A binder for PatD, the heterocyst frequency control protein of Cyanobacteriota, faces a chemically mixed site. Aliphatic and aromatic side chains lie among charged and polar ones, across helices and a short loop. Burying nonpolar surface is generally favorable, but every polar group stripped of water needs a new partner.

The target sequence is: MLSKSHQQELLGWLELLKSLNLLLCADTNNFTLIQNKWYQIQDYLQIKIMTLNSDELDISQQSLFQSWQTETYRYIRLLKTDFLFYQSAKQITTKESRFLVIQQRLNEAINLTDNYLLAVLD

The starting nanobody is: DVQLVESGGGLVQAGGSLRLSCAASGFTFSDHAMYWGRQAPGKGREWVSGITHDGSVTAYASSVKGRFTISRDNAKNTLYLQMNNLKPEDTALYYCAKKEGGFFGKFYWGQGTQVTVSS

A model of the two together, with the target as the first chain:
Amino acid sequence: MLSKSHQQELLGWLELLKSLNLLLCADTNNFTLIQNKWYQIQDYLQIKIMTLNSDELDISQQSLFQSWQTETYRYIRLLKTDFLFYQSAKQITTKESRFLVIQQRLNEAINLTDNYLLAVLD
Amino acid sequence: DVQLVESGGGLVQAGGSLRLSCAASGFTFSDHAMYWGRQAPGKGREWVSGITHDGSVTAYASSVKGRFTISRDNAKNTLYLQMNNLKPEDTALYYCAKKEGGFFGKFYWGQGTQVTVSS
């Protein structure tokens, strides 16, 4: 069972990622809103997620937590690079492809947390 | 006027298949990346899949990867979504969309076609 503190941080994390996903699919796009959400995600990762430890979890769940935490960090680092690649792209097909990578990576990061929650809350 | 008209939805049992179509008019279809999204009742619209203007690159949400296939026929101005091994959680109103140019350009969504997957 996740502690109440872990559950709160995981649900907050999931909400931030889903909020960015909604902004990237909106029928009104706003550069400032997307940038602010991305900053919030990176800040939350460093302050709230990477500071969690597995000491309060059952031994059988500690490796699942550590794997999730490591993979979540990796996904966000890669997503940061994806945004940079999009910004540097000049050809329309390359820009289209970079945007699809951002959408896919963000969705994968959401799914990673959803799957972890399902595995530890059973 | 930009028009995106989805079709091919329906009621299907879990494990079944459907093929969605999106007929596009009012713009140069082959110049635009195209997308599928879906919205279940009481939830926000979620991205499902996307395809570049020339079809060379596709991407999928994790929940549908390996089960759904996006494609396009630029000669027919039509976007497709082949949905296999359908699950009850795939139940939603499915929309196609085009994106206005640029990262921050807005999406133009169709009216949607209902997909209902019974267990």
């Amino acid at each position: 069972m996740l502690s109440k503190s872990h559950q709160q941080e995981l649900l907050g994390w999931l909400e931030l990622l889903k909020s960015l996903n909604l902004l990237l699919c909106a029928d009104t796009n706003n550069f400032t809103l997307i940038q602010n959400k991305w900053y919030q995600i990176q800040d939350y990762l460093q302050i709230k997620i990477m500071t969690l430890n597995s000491d309060e979890l059952d031994i059988s769940q500690q490796s699942l937590f550590q794997s999730w935490q490591t993979e979540t960090y990796r996904y966000i680092r890669l997503l940061k690079t994806d945004f940079l690649f999009y910004q540097s792209a000049k050809q329309i097909t390359t820009k289209e492809s970079r945007f699809l990578v951002i959408q896919q990576r963000l969705n994968e990061a959401i799914n990673l947390t959803d799957n972890y929650l399902l595995a530890v809350l059973d | 006027d930009v028009q995106l008209v989805e079709s091919g939805g329906g009621l299907v049992q879990a494990g079944g298949s459907l093929r969605l179509s999106c007929a596009a008019s009012g713009f140069t279809f082959s110049d635009h990346a195209m997308y599928w999204g879906r919205q279940a009742p009481g939830k926000g619209r979620e991205w499902v899949s996307g395809i570049t203007h020339d079809g060379s690159v596709t991407a999928y949400a994790s929940s549908v990867k390996g089960r759904f296939t996006i494609s396009r026929d630029n000669a027919k101005n039509t976007l497709y979504l082949q949905m296999n091994n359908l699950k009850p959680e795939d139940t939603a109103l499915y929309y196609c969309a085009k994106k206005e140019g640029g990262f921050f350009g807005k999406f133009y969504w169709g009216q949607g076609t209902q997909v209902t997957v019974s267990s």

All structures and binding effects here are computed, and none is measured. Numbering runs sequentially along each chain and follows no antibody scheme. Mutations are always in the binder, and each mutant is built from and compared with the current lead, initially the starting nanobody.

## Mutant 1: A59S and F103I

Ala59 in CDR2 touches target Leu100 and Gln104. Phe103 in CDR3 rests in a hydrophobic patch that includes target Leu24, Ile34, Phe83, Tyr86 and Phe99. The predicted effect is strongly negative, and no reliable complex emerges. Isoleucine may cover the patch poorly, although serine could share the blame.

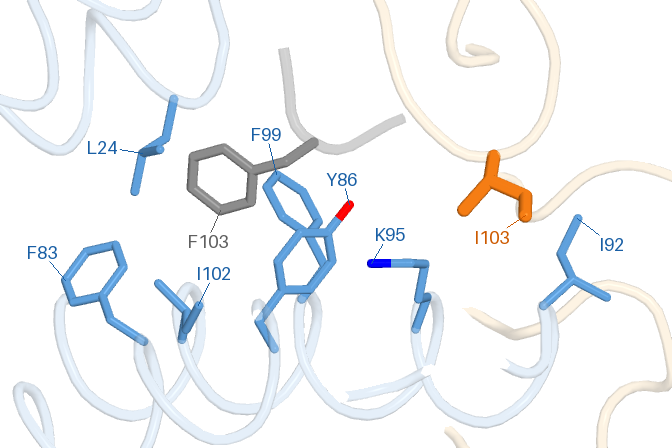
F103I overlaid on the earlier pose, with the old side chain gray, the new one orange, and target residues including Phe83, Tyr86 and Phe99 blue. Dashes in these pictures mark polar contacts in a single prediction; the description keeps to bonds found in a majority of the models.

## Mutant 2: F104R and G105K

In CDR3, Phe104 lies against target Phe31 and Ile34, while Gly105 grazes target Asn29. This pair has a large negative predicted effect and leaves the binding geometry uncertain. Charged arginine is probably a poor partner for those nonpolar neighbors.

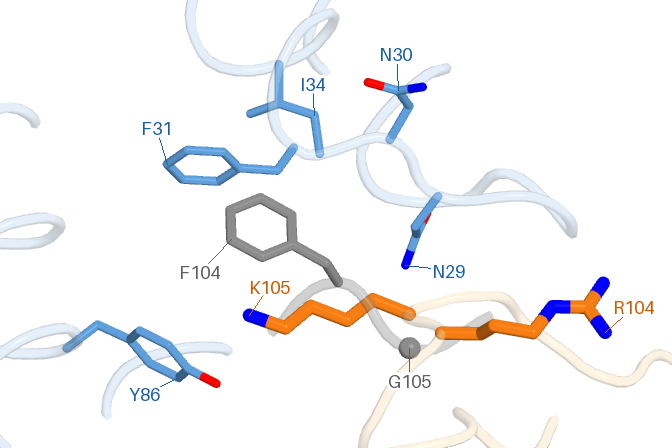
F104R and G105K on the earlier pose, near target Asn29, Phe31 and Ile34.

## Mutant 3: A33H and G105S

Ala33 in CDR1 meets target Glu96, and Gly105 sits near target Asn29. The prediction is strongly negative, with no dependable placement. Histidine may crowd a close contact, but its effect is not isolated.

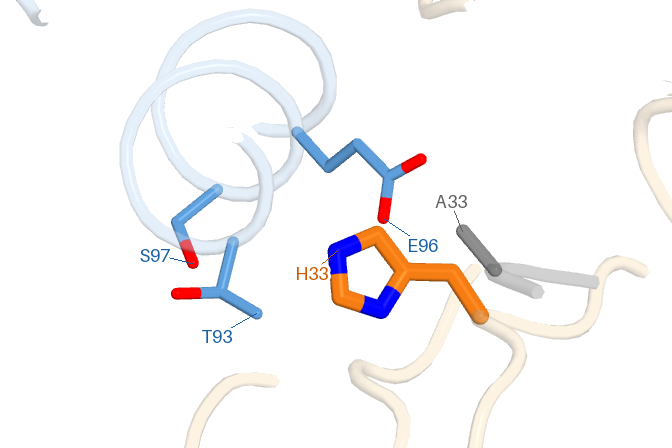
A33H beside target Thr93, Glu96 and Ser97.

## Mutant 4: A59D and F104Y

Ala59 contacts target Leu100 and Gln104, and Phe104 contacts target Phe31 and Ile34. Replacing both gives a sharply negative predicted effect and no trustworthy structure. Each mutation brings a polar group toward nonpolar surface, plausibly at a desolvation cost.

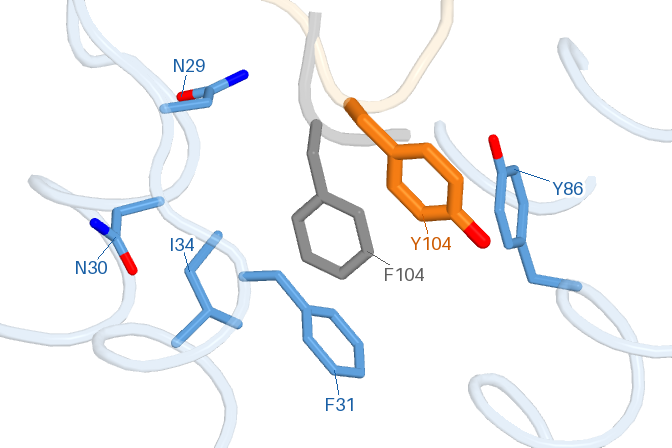
F104Y on the earlier pose, near target Phe31, Ile34 and Tyr86.

## Mutant 5: F103D and K106E

Phe103 occupies the hydrophobic patch, its backbone hydrogen-bonded to target Tyr86. Lys106, also in CDR3, touches Asp27 and Thr28 in the target loop. The predicted effect is positive, and this mutant becomes the current lead.

Asp103 forms a salt bridge with target Lys95, while Glu106 keeps the loop contacts and hydrogen-bonds to the backbone of target Asn29. The patch stays covered because binder Phe104 now also reaches target Leu24, Phe83, Tyr86 and Phe99. One ring apparently takes over from its neighbor, freeing position 103 for charge pairing, though either mutation could supply the gain.

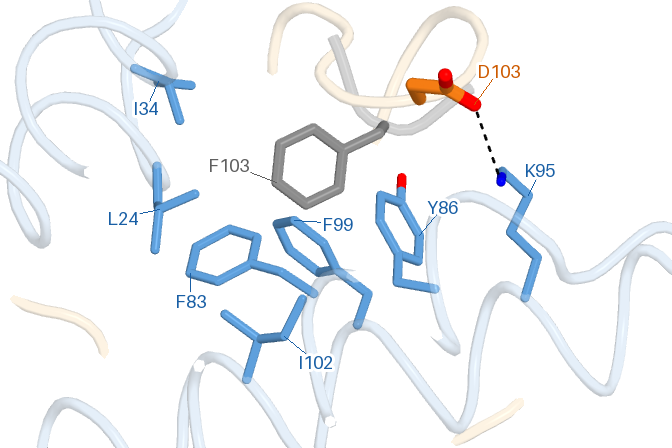
F103D with target Tyr86, Lys95 and Phe99.

## Mutant 6: Y35T and A59D

Tyr35 in CDR1 spans target Phe99, Leu100 and Gln103, and Ala59 adjoins target Leu100 and Gln104. Here the predicted effect is strongly negative, without a credible pose. Threonine may lack the reach of tyrosine, and aspartate may sit badly beside leucine.

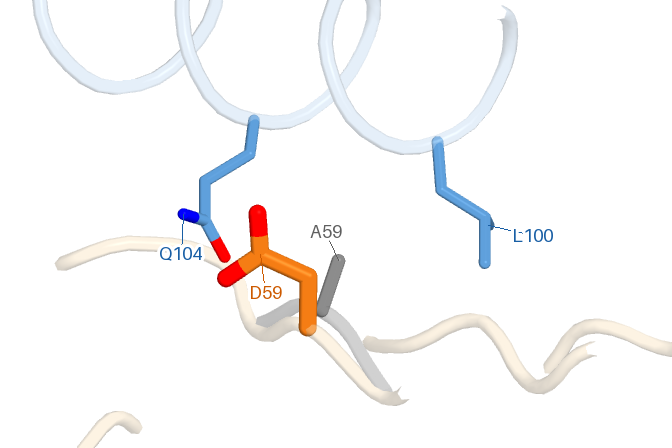
A59D on the earlier pose, beside target Leu100 and Gln104.

## Mutant 7: D31Y and F104V

Asp31 in CDR1 only brushes target Glu96, whereas Phe104 now fills the hydrophobic patch. A large negative effect is predicted, and the binder cannot be placed reliably. Valine is probably too small to stand in for the ring.

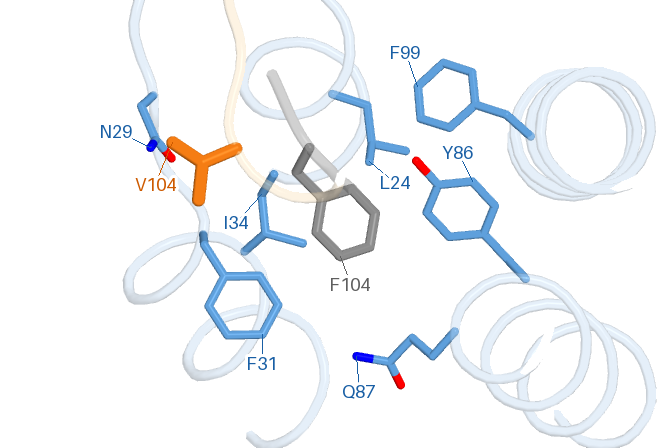
F104V on the earlier pose, among target Leu24, Phe31, Ile34 and Tyr86.

## Mutant 8: K99R and D103F

Lys99 in CDR3 leans on target Phe99, and Asp103 pairs with target Lys95. The predicted effect is heavily negative, leaving no clear arrangement. Restoring phenylalanine removes the charge needed for that salt bridge, but the starting design accommodates this ring, so arginine may also matter.

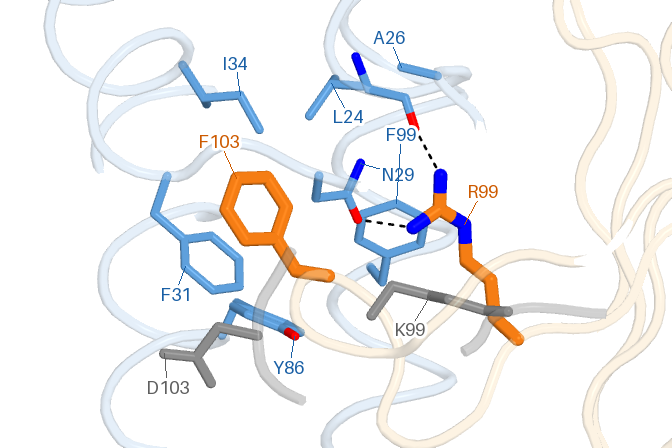
D103F and K99R near target Phe31, Tyr86 and Phe99.

## Mutant 9: K99R and E106P

Lys99 touches target Phe99, while Glu106 follows the target loop and bonds to its Asn29 backbone. The computed effect is again strongly negative, with the geometry unresolved. Proline's side chain cannot make that hydrogen bond, and arginine's broader tip may fit poorly.

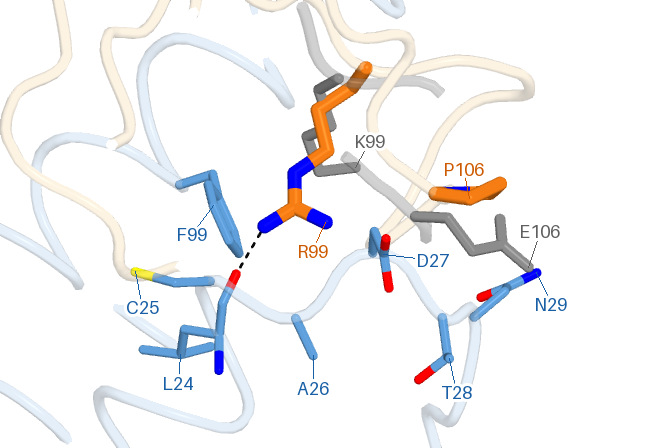
E106P and K99R with target Asp27, Thr28, Asn29 and Phe99.

## Mutant 10: G50K and A59I

In CDR2, Gly50 just reaches target Leu100, and Ala59 contacts target Leu100 and Gln104. Together the mutations have a large negative predicted effect and yield no convincing complex. There may be no room for lysine where glycine sits.

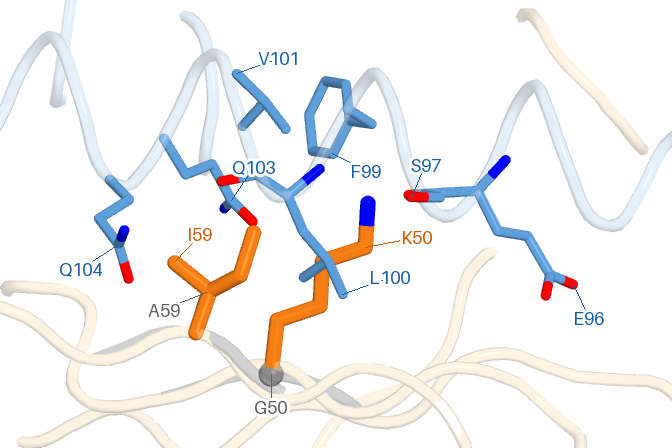
A59I and G50K on the earlier pose, near target Leu100, Gln103 and Gln104.

## Mutant 11: H32R and T52N

His32 in CDR1 skims target Glu96, and Thr52 in CDR2 touches target Glu96 and Ser97. The predicted effect is positive, so both mutations join the current lead.

Arg32 lies against target Ile92 and forms a salt bridge with target Glu96, while Asn52 hydrogen-bonds to target Ser97. Binder Val57 gains contact with target Leu100. These gains seem to outweigh lost interactions of binder Tyr35 and Trp47 around target Gln103 and Gln104.

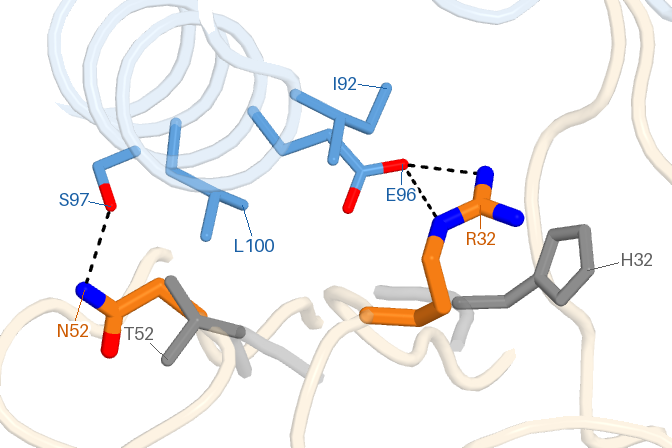
T52N and H32R with target Ile92, Glu96 and Ser97.

## Mutant 12: D31M and I51Y

Asp31 lightly touches target Ile92, Thr93 and Glu96, and Ile51 in CDR2 hardly reaches target Leu100. The prediction is negative. Both new side chains remain peripheral, and although binder Arg32 gains packing against target Glu96, framework Lys65 loses its salt bridge to target Glu108, which may explain the decline.

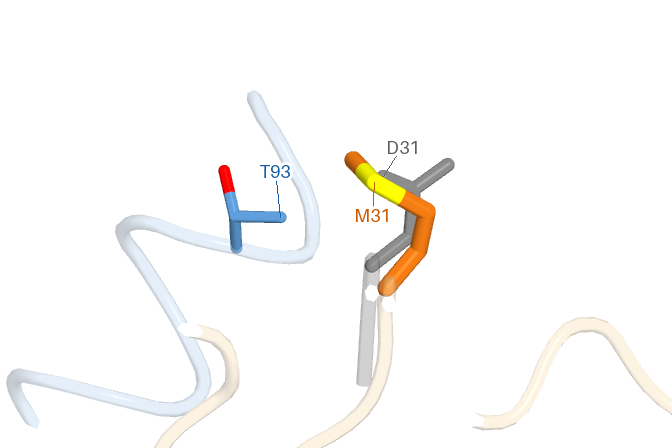
D31M beside target Thr93.

## Mutant 13: H53T and D103L

His53 in CDR2 touches target Thr93. Asp103 pairs with target Lys95 and also engages target Asn29 and Phe31. The predicted effect is strongly negative.

Thr53 keeps the old contact, but Leu103 meets target Tyr86, Lys95 and Glu96 with no charge to offer, and binder Arg32 leaves target Ile92. The missing salt bridge is a likely contributor.

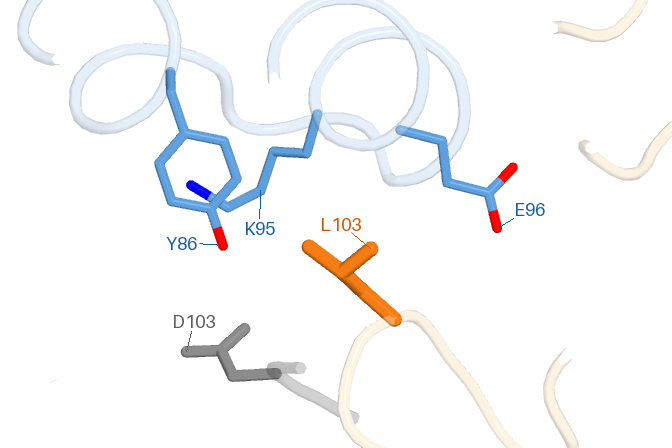
D103L near target Tyr86, Lys95 and Glu96, with the old binder overlaid on the new pose.

## Mutant 14: H53K and E106P

His53 sits against target Thr93, and Glu106 runs along target Asp27 to Asn29. A strongly negative effect is predicted, with no reliable docking. Proline may distort CDR3, although it is never tested alone.

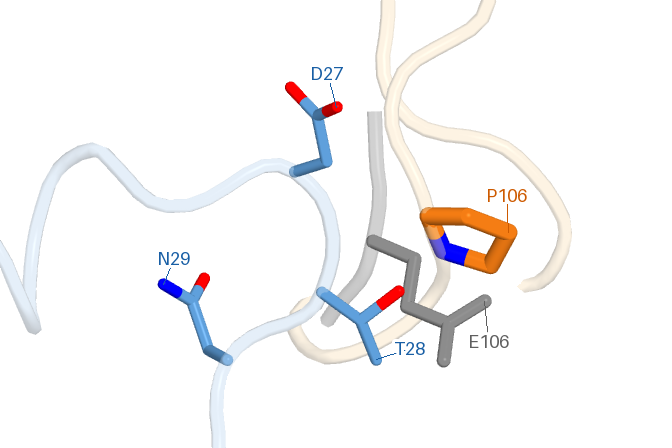
E106P beside target Asp27, Thr28 and Asn29.

## Mutant 15: H53L and K99W

His53 and Lys99 contact target Thr93 and Phe99, respectively. The predicted effect is large and negative, and the pose is uncertain. Tryptophan, like arginine, may be too broad for the space that slender lysine occupies.

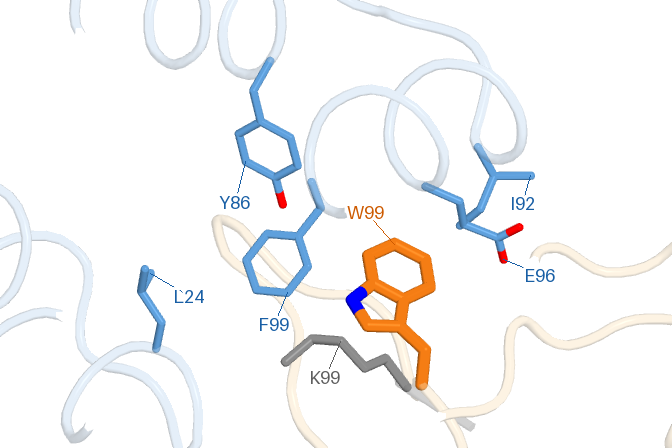
K99W among target Tyr86, Glu96 and Phe99.

## Mutant 16: A59R and G102K

Ala59 touches target Gln104, and Gly102 in CDR3 grazes target Tyr86. On balance the predicted effect is negative.

Arg59 reaches target Leu100 and Gln104, while Lys102 contacts target Ile92 and makes a backbone hydrogen bond to target Tyr86. Other binder residues recover contacts around target Gln103 but lose some with target Cys25, Thr28 and Leu100, suggesting an unfavorable shift.

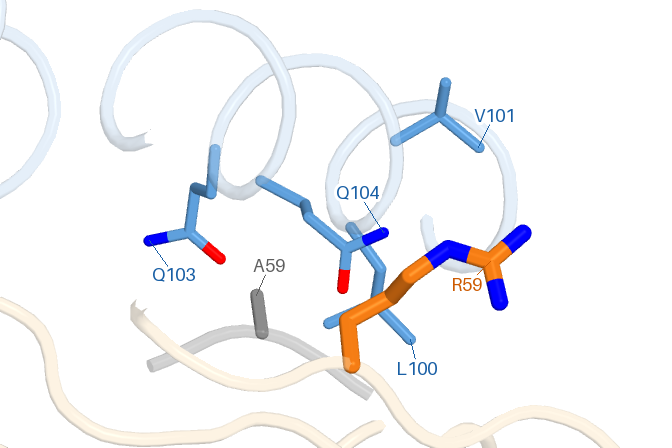
A59R near target Leu100, Gln103 and Gln104.

## Mutant 17: A59W and G102E

Again Ala59 starts against target Gln104 and Gly102 near target Tyr86. This pairing also has a negative predicted effect.

Trp59 spreads across target Cys25, Gln103, Gln104 and Asn107, bonding to the Gln103 backbone, and Glu102 touches target Ile92. Bulk evidently fits here, but perhaps at a price, since binder Lys65 no longer pairs with target Glu108.

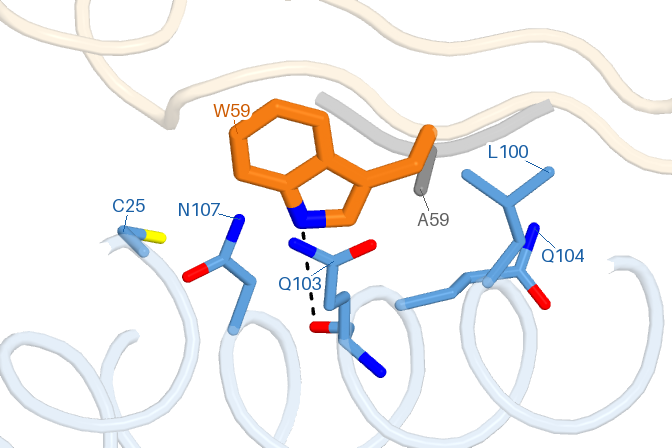
A59W among target Cys25, Gln103, Gln104 and Asn107.

## Mutant 18: Y35H and G105E

Tyr35 rests on target Leu100, and Gly105 brushes target Asn29. The predicted effect is roughly neutral, and the current lead stays. His35 contacts target Phe99 instead, while Glu105 remains marginal. New hydrogen bonds appear to target Ala26, Tyr86 and Asn107, so the contacts do not readily explain the lack of gain.

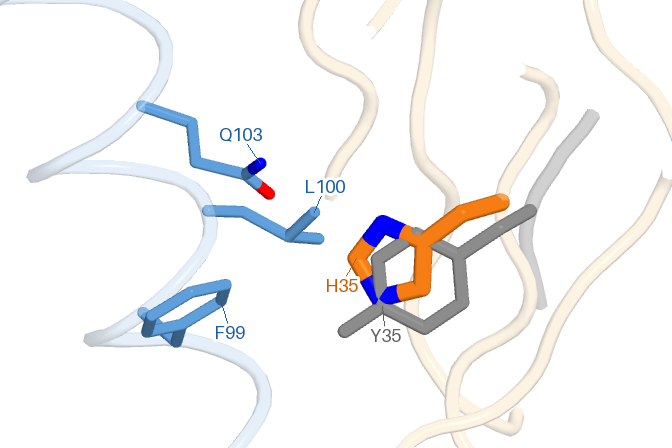
Y35H near target Phe99, Leu100 and Gln103.

## What PatD asks of a binder

The best design is mutant 11, carrying H32R, T52N, F103D and K106E. Relative to the start, the predicted effect is strongly positive, although confidence in the modelled interface is only moderate.

Its sequence is: DVQLVESGGGLVQAGGSLRLSCAASGFTFSDRAMYWGRQAPGKGREWVSGINHDGSVTAYASSVKGRFTISRDNAKNTLYLQMNNLKPEDTALYYCAKKEGGDFGEFYWGQGTQVTVSS

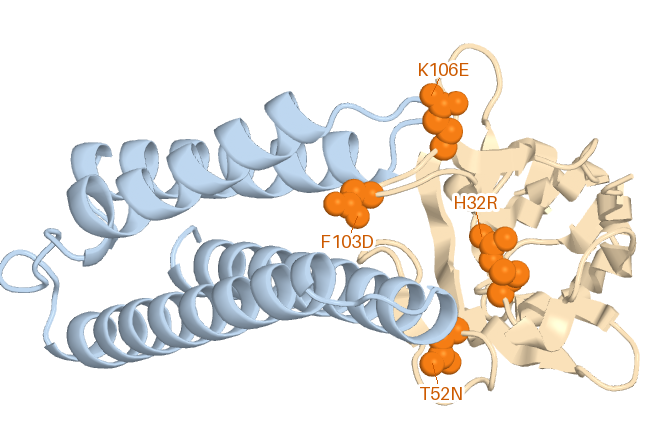
The final complex, with PatD pale blue, the binder pale orange and side chains that differ from the start as orange spheres.

The predictions favor an aromatic anchor surrounded by matched polar groups. Binder Phe104 covers target Leu24, Phe31, Ile34, Phe83, Tyr86 and Phe99. Around it, they favor an acid at 103 for target Lys95, glutamate at 106 along the target loop, arginine at 32 for target Glu96 and an amide at 52 for target Ser97. Binder Lys99 against target Phe99 and binder Lys65 opposite target Glu108 also appear worth keeping.

The predictions disfavor small or polar replacements for binder Phe104, a nonpolar residue in place of binder Asp103, proline at 106 and broader side chains at 99. No mutant replacing binder Ala59 improves on its parent, even with added contacts. Because the mutations come in pairs, each of these preferences remains an inference.